# Antibody Fv designs against a Zunongwangia Rho termination factor N-terminal domain-containing protein

Target sequence: MKKNKKIQDEEQYAILKSNGMSDEKACVIARNKEEIQQNAYHNYSYKELIVICREKGISVVDKIKKGDLIDLIIKHEA

Starting Fv, numbered sequentially along each chain: VH: QVQLQQPGADLVRPGVSVKLSCKASGYLFTFSIMNWVKQRPGQGLEWIGMIIPLDDETRLSQKFKDKATLTVDKSSSTAYMQLSSPTSEDSAVYYCARLDFINTKGGYWGQGTLVTVSA VL: DIVLTQSPASLTVSLGQRATISCRASKSLVDRGVQLLEWYQQKPGQPPKLLIYRASRLESGIPARFSGSGSRTDFTLTINPVEADDVATYYCQQVYSLPHTFGGGTKLEIK

Predicted complex (target, then binder):
């Protein structure tokens, strides 16, 4: 039933287009921002994600799962 | 951490094409835009062009369309810029700089490669 | 191509004073409510370092004494108070349209 996605981040869309990205590609990225963020961070190793958290000043508890670590990073970026 | 590694210097003979490298680490290479910027000694900054590693989409400034060729090697997360037919006007520092799809802000630059075209 | 005119070309201030650097664009840099201008600091032998993006947003790790303001065609970088570490050349860059042009730079010195 839910088929129409709206641009979730107009600022992201504007910037991607201003960098020369095609309108179609920029739309796909901007309509799926959170999914794109999840996919991008999922390709890092756990160790790399810990380094990213440290650099961003995100406090990490012991034995946190990779998926929850990614959620923290994405939440911090919102 | 995000790093863009460039060789510090390259000595080039006139007319002999040179291929500059920019090796990326610490982020997903394909979900970003790689820019190239020229800076002649003691002068300002000049945008050369960009490439999107995901699908090789490339844009060049009109000034550089016959001078520069941008490519990527996704398997090694490395971006390349080839300078054709170098002259003394091509002697400069060349930076790579990336913009990721997520944060859409600049600020990640390589240290630059000083290209010297010998007379 | 969009022309960015920076003024002054060079600026000398005392430690603890305010430095103000202007960037004027030949065309409005607004798209969907966003001011597509960035400010960079560059020291000799180093790449440019991002200070401000979207005209007024402070980059992570940059001291709060740096600020950006302005809209459409007129933009300002303010450094207050100026510290010794701020000796550098400052560039504005528009990211509104290709080619992403830079201003001519402003050299900041401490007397």
């Amino acid at each position: 039933m839910k088929k129409n996605k709206k641009i979730q981040d107009e600022e992201q869309y504007a910037i991607l287009k201003s960098n020369g990205m095609s309108d179609e590609k920029a739309c796909v990225i901007a309509r799926n921002k959170e999914e794109i963020q999840q996919n991008a961070y999922h390709n890092y190793s756990y160790k790399e994600l810990i380094v990213i958290c440290r650099e961003k000043g995100i406090s990490v508890v012991d034995k946190i799962k990779k998926g929850d670590l990614i959620d923290l990073i994405i939440k911090h970026e919102a | 951490q995000v790093q863009l590694q460039q060789p510090g210097a390259d000595l080039v003979r006139p007319g002999v094409s040179v291929k500059l490298s920019c090796k990326a680490s610490g982020y997903l290479f394909t979900f970003s835009i790689m820019n190239w910027v020229k800076q002649r000694p003691g002068q300002g900054l000049e945008w050369i062009g960009m490439i999107i590693p995901l699908d090789d989409e490339t844009r060049l400034s009109q000034k550089f369309k016959d001078k520069a060729t941008l490519t990527v090697d996704k398997s090694s997360s490395t971006a390349y810029m080839q300078l054709s037919s170098p002259t003394s006007e091509d002697s400069a520092v060349y930076y790579c700089a990336r913009l990721d799809f997520i944060n859409t802000k600049g600020g990640y630059w390589g240290q630059g490669t000083l290209v010297t075209v010998s007379a | 191509d969009i022309v960015l005119t920076q003024s002054p070309a060079s600026l000398t201030v005392s430690l603890g004073q305010r430095a103000t650097i202007s960037c004027r664009a030949s065309k409005s840099l607004v798209d969907r409510g966003v001011q597509l201008l960035e400010w960079y600091q560059q020291k000799p032998g180093q790449p440019p370092k991002l200070l401000i993006y979207r005209a007024s947003r402070l980059e992570s790790g940059i001291p709060a004494r740096f600020s950006g303001s302005g809209s459409r065609t007129d933009f300002t970088l303010t450094i207050n108070p100026v510290e010794a570490d701020d000796v550098a050349t400052y560039y504005c860059q528009q990211v509104y349209s290709l080619p992403h042009t830079f201003g001519g730079g402003t050299k900041l010195e401490i007397k």

All structures here, and every gain, loss or tie in binding, are computed rather than measured.

## Heavy Ile102Phe

The predicted outcome of heavy Ile102Phe, in CDR-H3, is a large improvement in target engagement. The starting design has no reliable pose. With the mutation, Phe102 packs against target Lys33, Ile36 and Gln37, and its backbone hydrogen-bonds to Lys33. A broad, flat ring probably covers this helical surface better than branched isoleucine. This design becomes the current lead.

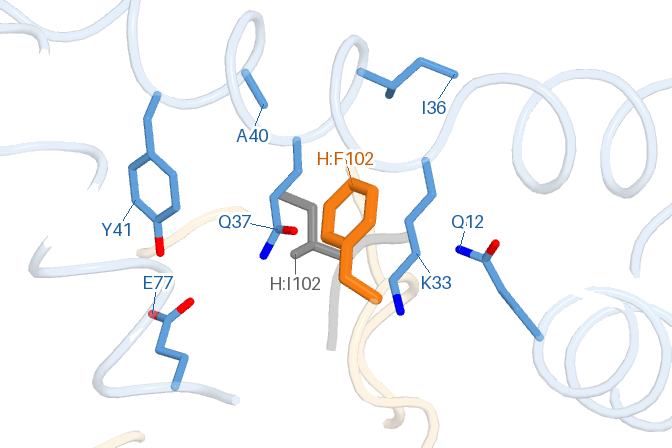
Heavy Ile102Phe near target Lys33, Ile36 and Gln37, with the old side chain in gray, the new one in orange and target residues in blue. These views use one predicted model apiece and draw its polar contacts as dashes; the discussion ignores those that don't recur across predictions.

## Heavy Tyr27Trp

Heavy Tyr27Trp, in CDR-H1, helps binding in the model. Tyr27 rests on target Ile52 and Lys56, whereas Trp27 spans target Tyr44, Val51, Ile52 and Glu55 and hydrogen-bonds to Glu55. The indole offers more nonpolar surface along with an NH donor, which may explain the gain. Neighboring heavy Leu28 now reaches target Tyr44, although heavy Phe102 loses hold of Lys33. The current lead now carries heavy Tyr27Trp/Ile102Phe.

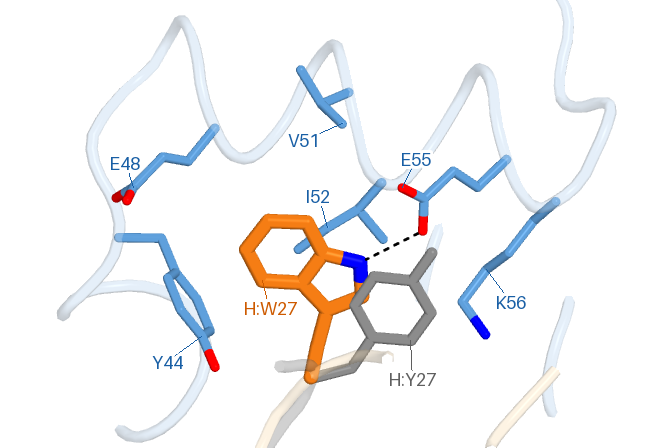
Heavy Tyr27Trp near target Tyr44, Val51, Ile52, Glu55 and Lys56.

## Heavy Gly107Trp

With heavy Gly107Trp, the design is expected to roughly match the current lead as a binder. Gly107, in CDR-H3, has no persistent target contact. Trp107 hydrogen-bonds to target Asn19, and heavy Phe102 regains packing on Lys33. However, light Leu98 leaves target Asn19 and light His100 loses its bond to the Ser18 backbone. The gains and losses appear to cancel, and Gly107 stays.

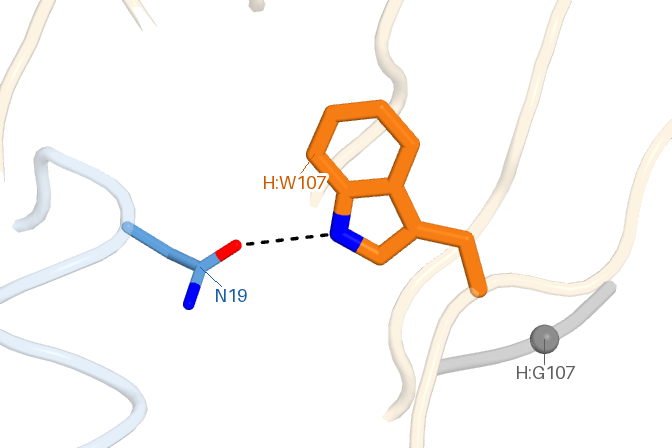
Heavy Gly107Trp beside target Asn19.

## Heavy Thr104Pro

Swapped into the current lead, heavy Thr104Pro severely impairs predicted binding. Thr104, in CDR-H3, packs on target Gln12 and Ile15, while proline keeps only Ile15. Farther away, heavy Trp27, Leu28 and Glu57 lose their packing on target Val51, Tyr44 and Met21, respectively. Proline restricts the backbone and lacks an amide hydrogen, so it may reshape the loop and shift the whole Fv. Thr104 is retained.

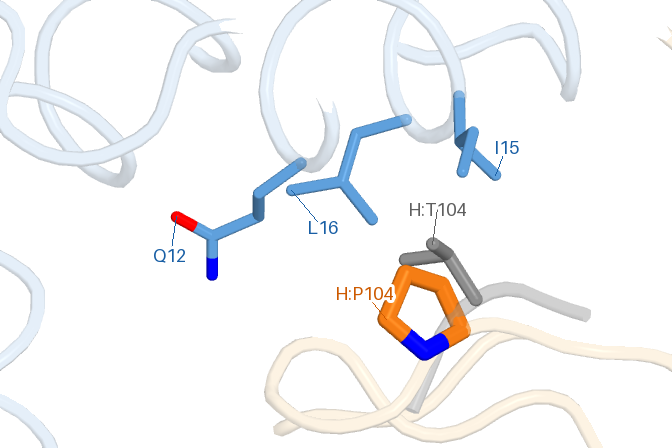
Heavy Thr104Pro near target Gln12, Ile15 and Leu16.

## Heavy Phe102Asn

For heavy Phe102Asn, the computed result is a large loss of binding. Phenylalanine lies against target Ile36 and Gln37, but asparagine only grazes Asp9, Gln12, Asn32 and Lys33. Heavy Trp27 picks up target Tyr41 while losing Val51 and its hydrogen bond to Glu55. A small polar amide seems unable to replace the ring's nonpolar surface, and the mutation is dropped.

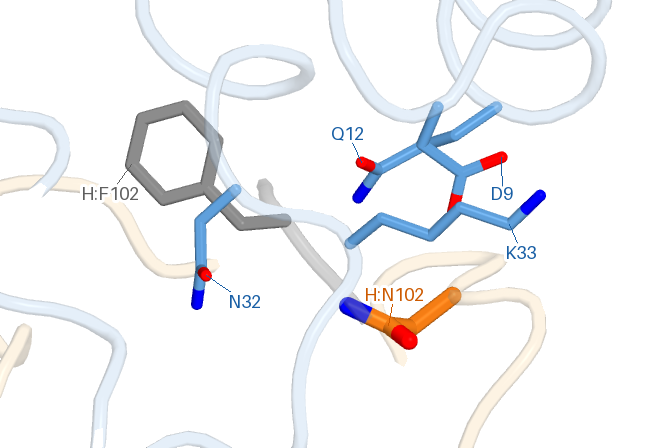
Heavy Phe102Asn near target Asp9, Gln12, Asn32 and Lys33, with the old binder superimposed on the new pose.

## Heavy Arg59Trp

Heavy Arg59Trp, in CDR-H2, hurts modelled binding. Arg59 lies against target Gly20 and hydrogen-bonds to its backbone, whereas tryptophan makes no lasting contact. Heavy Met50 also loses target Gly20, and heavy Ile52 and Glu57 lose Met21. This target loop seems better served by a long, flexible hydrogen-bond donor than by a rigid ring. The current lead keeps Arg59.

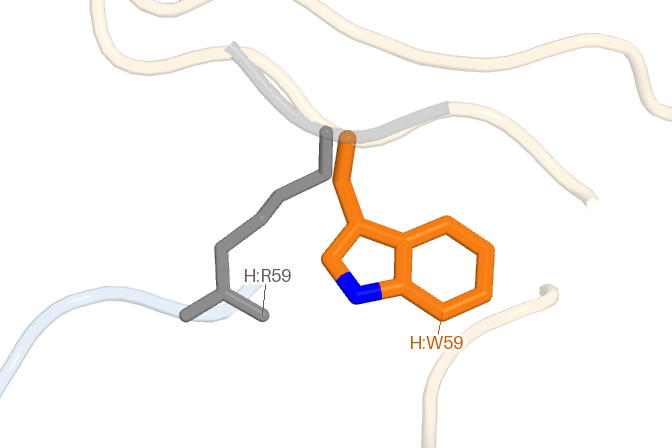
Heavy Arg59Trp, with the old binder superimposed on the new pose and no target residue near enough to draw.

## Light His100Thr

If light His100Thr is adopted, predicted binding stays about level with the current lead. His100, in CDR-L3, hydrogen-bonds to the backbone of target Ser18 and packs on Asn19. The shorter threonine holds neither contact, which suggests that they contribute little overall. The mutation is not carried forward.

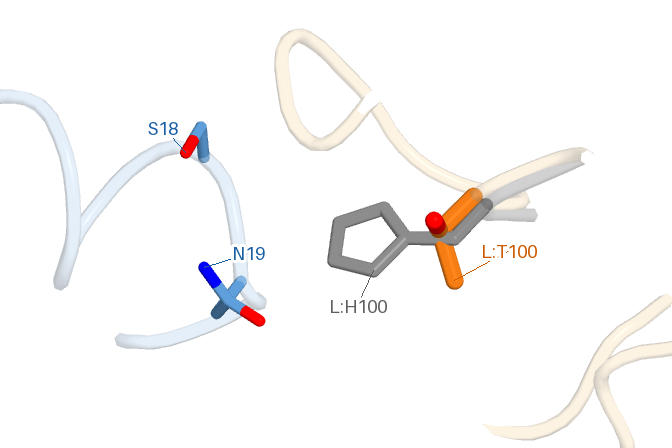
Light His100Thr near target Ser18 and Asn19.

## Heavy Phe102Ile

Putting isoleucine back with heavy Phe102Ile sharply weakens computed binding. Packing on target Ile36 and Gln37 gives way to a glancing contact with Gln12. Heavy Trp27 also comes off target Tyr44, Val51 and Ile52. Trp27 therefore appears to depend on Phe102 for its placement, and hydrophobicity alone seems insufficient at position 102. Phe102 stays.

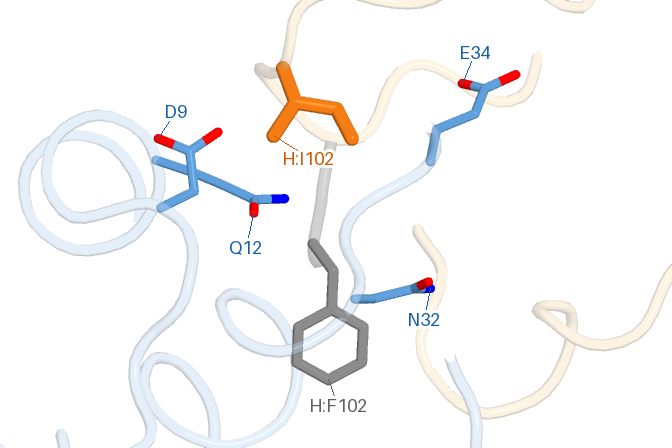
Heavy Phe102Ile near target Asp9, Gln12, Asn32 and Glu34, with the old binder superimposed on the new pose.

## Heavy Ile33Asp

The predicted effect of heavy Ile33Asp, in CDR-H1, is a large drop in engagement. Ile33 only brushes target Leu16, Asn19 and Met21, yet the aspartate design has no dependable pose. Such light contacts do not explain the size of the loss. Burying a charge near leucine and methionine may be costly, or isoleucine may support the surrounding antibody loops. Ile33 is kept.

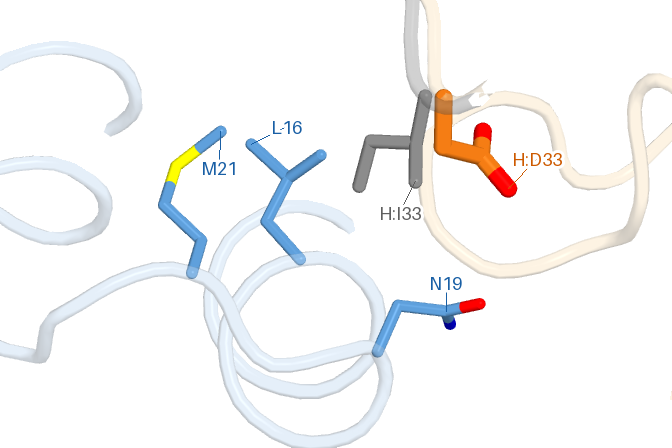
Heavy Ile33Asp near target Leu16, Asn19 and Met21, with the variant overlaid on the earlier design's pose.

## Heavy Phe102Tyr

When evaluated, heavy Phe102Tyr greatly hurts predicted binding. Phenylalanine packs on target Ile36 and Gln37, while the tyrosine design cannot be placed with confidence. The only chemical difference is a hydroxyl, which may lack room or a hydrogen-bond partner, though no contacts are available to confirm this. The current lead is unchanged.

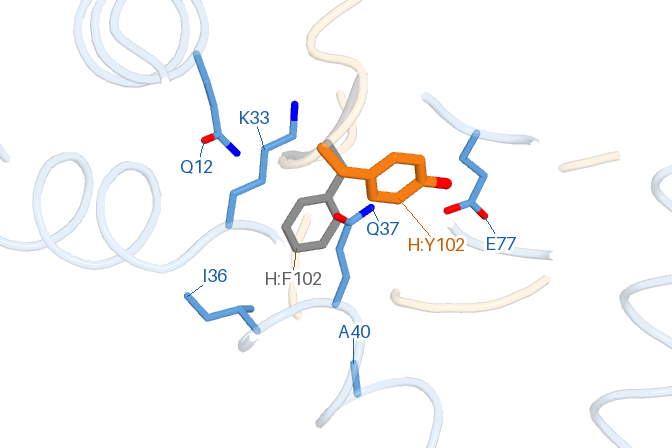
Heavy Phe102Tyr near target Gln12, Lys33, Ile36, Gln37 and Ala40.

## Heavy Phe102Gln

Against heavy Phe102Gln, the current lead is expected to be by far the better binder. Glutamine keeps target Gln37 and reaches Lys33, but gives up Ile36. Heavy Glu57 loses target Met21 and its bond to the Ser22 backbone, and heavy Leu99 loses Asn19. Reaching the helix is apparently not enough without a nonpolar ring over Ile36. Phe102 remains.

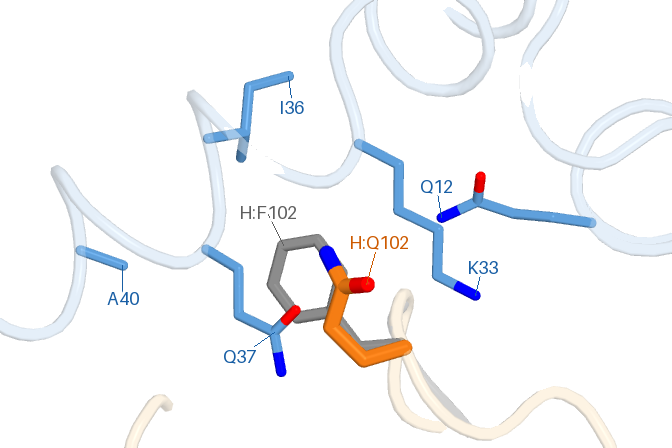
Heavy Phe102Gln near target Lys33, Ile36 and Gln37.

## Heavy Asp55Glu

Introduced into CDR-H2, heavy Asp55Glu impairs binding in the model. Both acids form a salt bridge with target Lys25, and glutamate also packs against it. Heavy Phe102 regains target Lys33, but heavy Met50, Glu57 and Trp27 lose their packing on Gly20, Met21 and Val51, respectively. The extra methylene may preserve the charge pair at the cost of nudging the loop away. Asp55 stays.

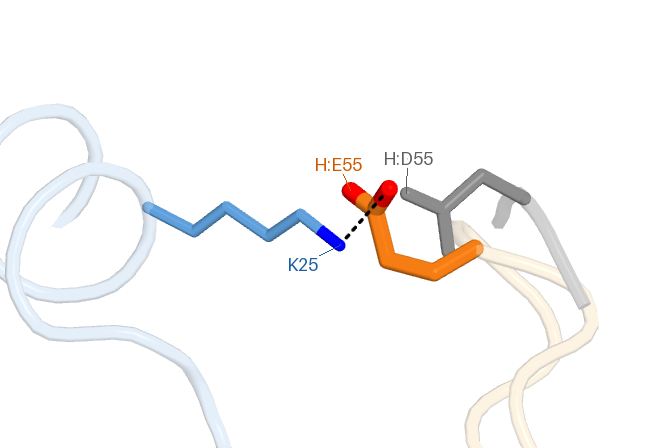
Heavy Asp55Glu beside target Lys25.

## Heavy Thr104Met

The outcome computed for heavy Thr104Met is a loss of binding. Methionine keeps threonine's contacts with target Gln12 and Ile15 and adds Leu16. Even so, heavy Met50 loses target Gly20, and heavy Ile52 and Glu57 lose Met21. Taken with the proline result, this suggests that compact threonine lets CDR-H3 sit without disturbing the rest of the interface. The mutation is set aside.

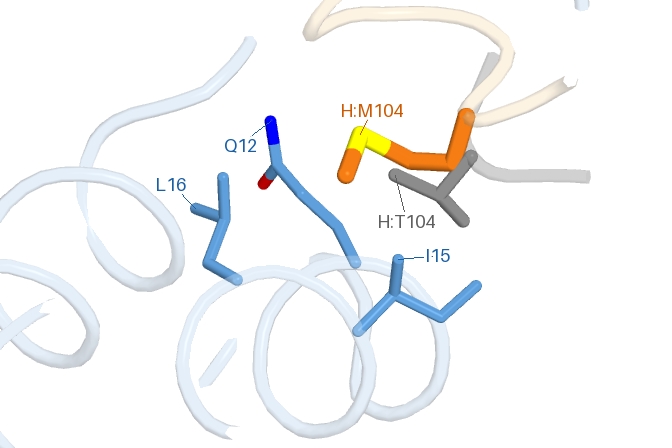
Heavy Thr104Met near target Gln12, Ile15 and Leu16.

## Heavy Phe102Arg

Heavy Phe102Arg badly hurts predicted binding. The ring that lies on target Ile36 and Gln37 is gone, and no reliable pose emerges. A flexible, charged side chain is probably a poor partner for Ile36, especially with the target's own Lys33 nearby. The current lead retains Phe102.

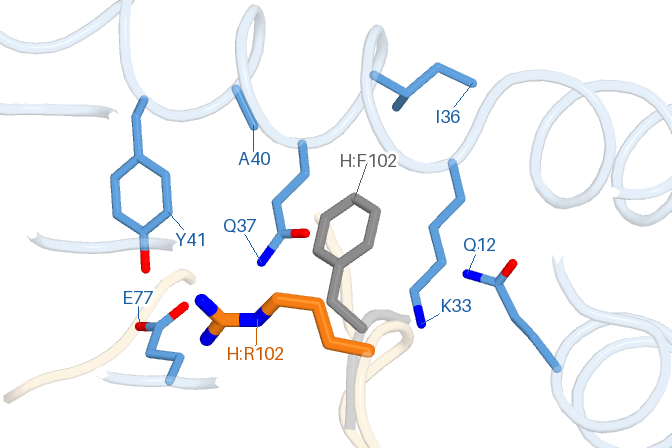
Heavy Phe102Arg near target Lys33, Ile36 and Gln37, with the variant overlaid on the earlier design's pose.

## Light Tyr96Ala

A design with light Tyr96Ala is expected to bind about as well as the current lead. In this CDR-L3 position, tyrosine and alanine alike only skim target Ser18. The ring seems to add little to the interface, but removing it brings no advantage, so Tyr96 stays.

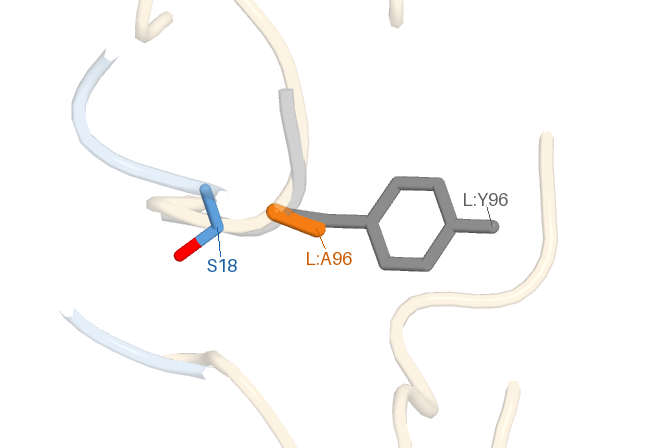
Light Tyr96Ala beside target Ser18.

## Light Arg32Phe

Swapped into CDR-L1, light Arg32Phe leaves modelled binding essentially unaltered. Arg32 packs on target Tyr13, and phenylalanine extends this to Glu10 and Ala14. The wider packing may be offset by losing a positive charge near an acidic stretch of the target, though the contacts do not settle this. Arg32 is kept.

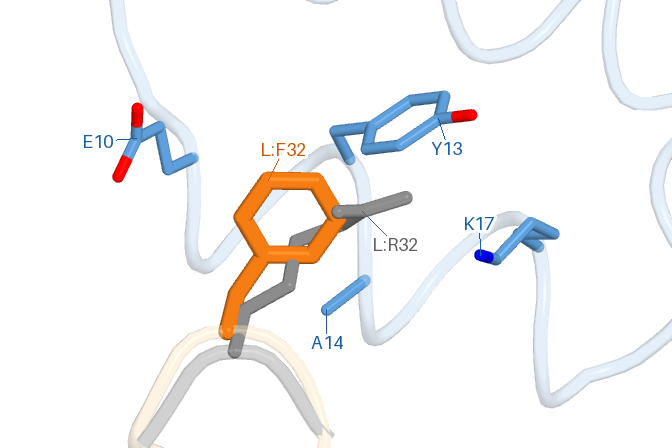
Light Arg32Phe near target Glu10, Tyr13, Ala14 and Lys17.

## The final design

The best design overall is heavy Tyr27Trp/Ile102Phe. It has a confidently modelled interface and is predicted to bind far better than the starting Fv.

Final sequence: VH: QVQLQQPGADLVRPGVSVKLSCKASGWLFTFSIMNWVKQRPGQGLEWIGMIIPLDDETRLSQKFKDKATLTVDKSSSTAYMQLSSPTSEDSAVYYCARLDFFNTKGGYWGQGTLVTVSA VL: DIVLTQSPASLTVSLGQRATISCRASKSLVDRGVQLLEWYQQKPGQPPKLLIYRASRLESGIPARFSGSGSRTDFTLTINPVEADDVATYYCQQVYSLPHTFGGGTKLEIK

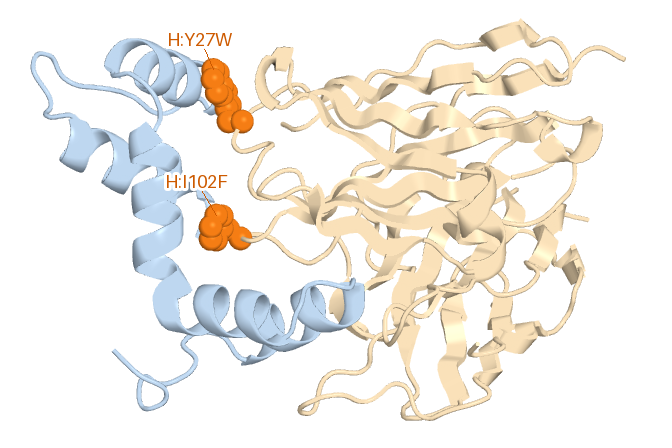
The final complex, with the target in pale blue, the binder in pale orange and the side chains that differ from the start as orange spheres.

## What this target wants from a binder

The predictions favor aromatic side chains on separate helical patches. Heavy position 102 needs phenylalanine against target Ile36 and Gln37, with isoleucine, asparagine, glutamine, arginine and even tyrosine all faring far worse. Heavy position 27 prefers tryptophan to tyrosine, covering target Tyr44, Val51 and Ile52 and hydrogen-bonding to Glu55.

Around the target's Gly20–Ser22 loop, the models favor keeping CDR-H2 close. Heavy Arg59 bonds to the Gly20 backbone, heavy Ile52 and Glu57 pack on Met21, and the short acid at heavy position 55 pairs with target Lys25. Threonine suits heavy position 104, against target Gln12 and Ile15.

Light Arg54 and Arg57 form salt bridges with target Glu11, but their importance is untested. The substitutions tried at light positions 32, 96 and 100 and heavy position 107 make little predicted difference.

The predictions argue against aspartate at heavy position 33, tryptophan at 59, glutamate at 55, and proline or methionine at 104. They also caution against judging a mutation by its own added contacts, which often come with losses elsewhere on this target.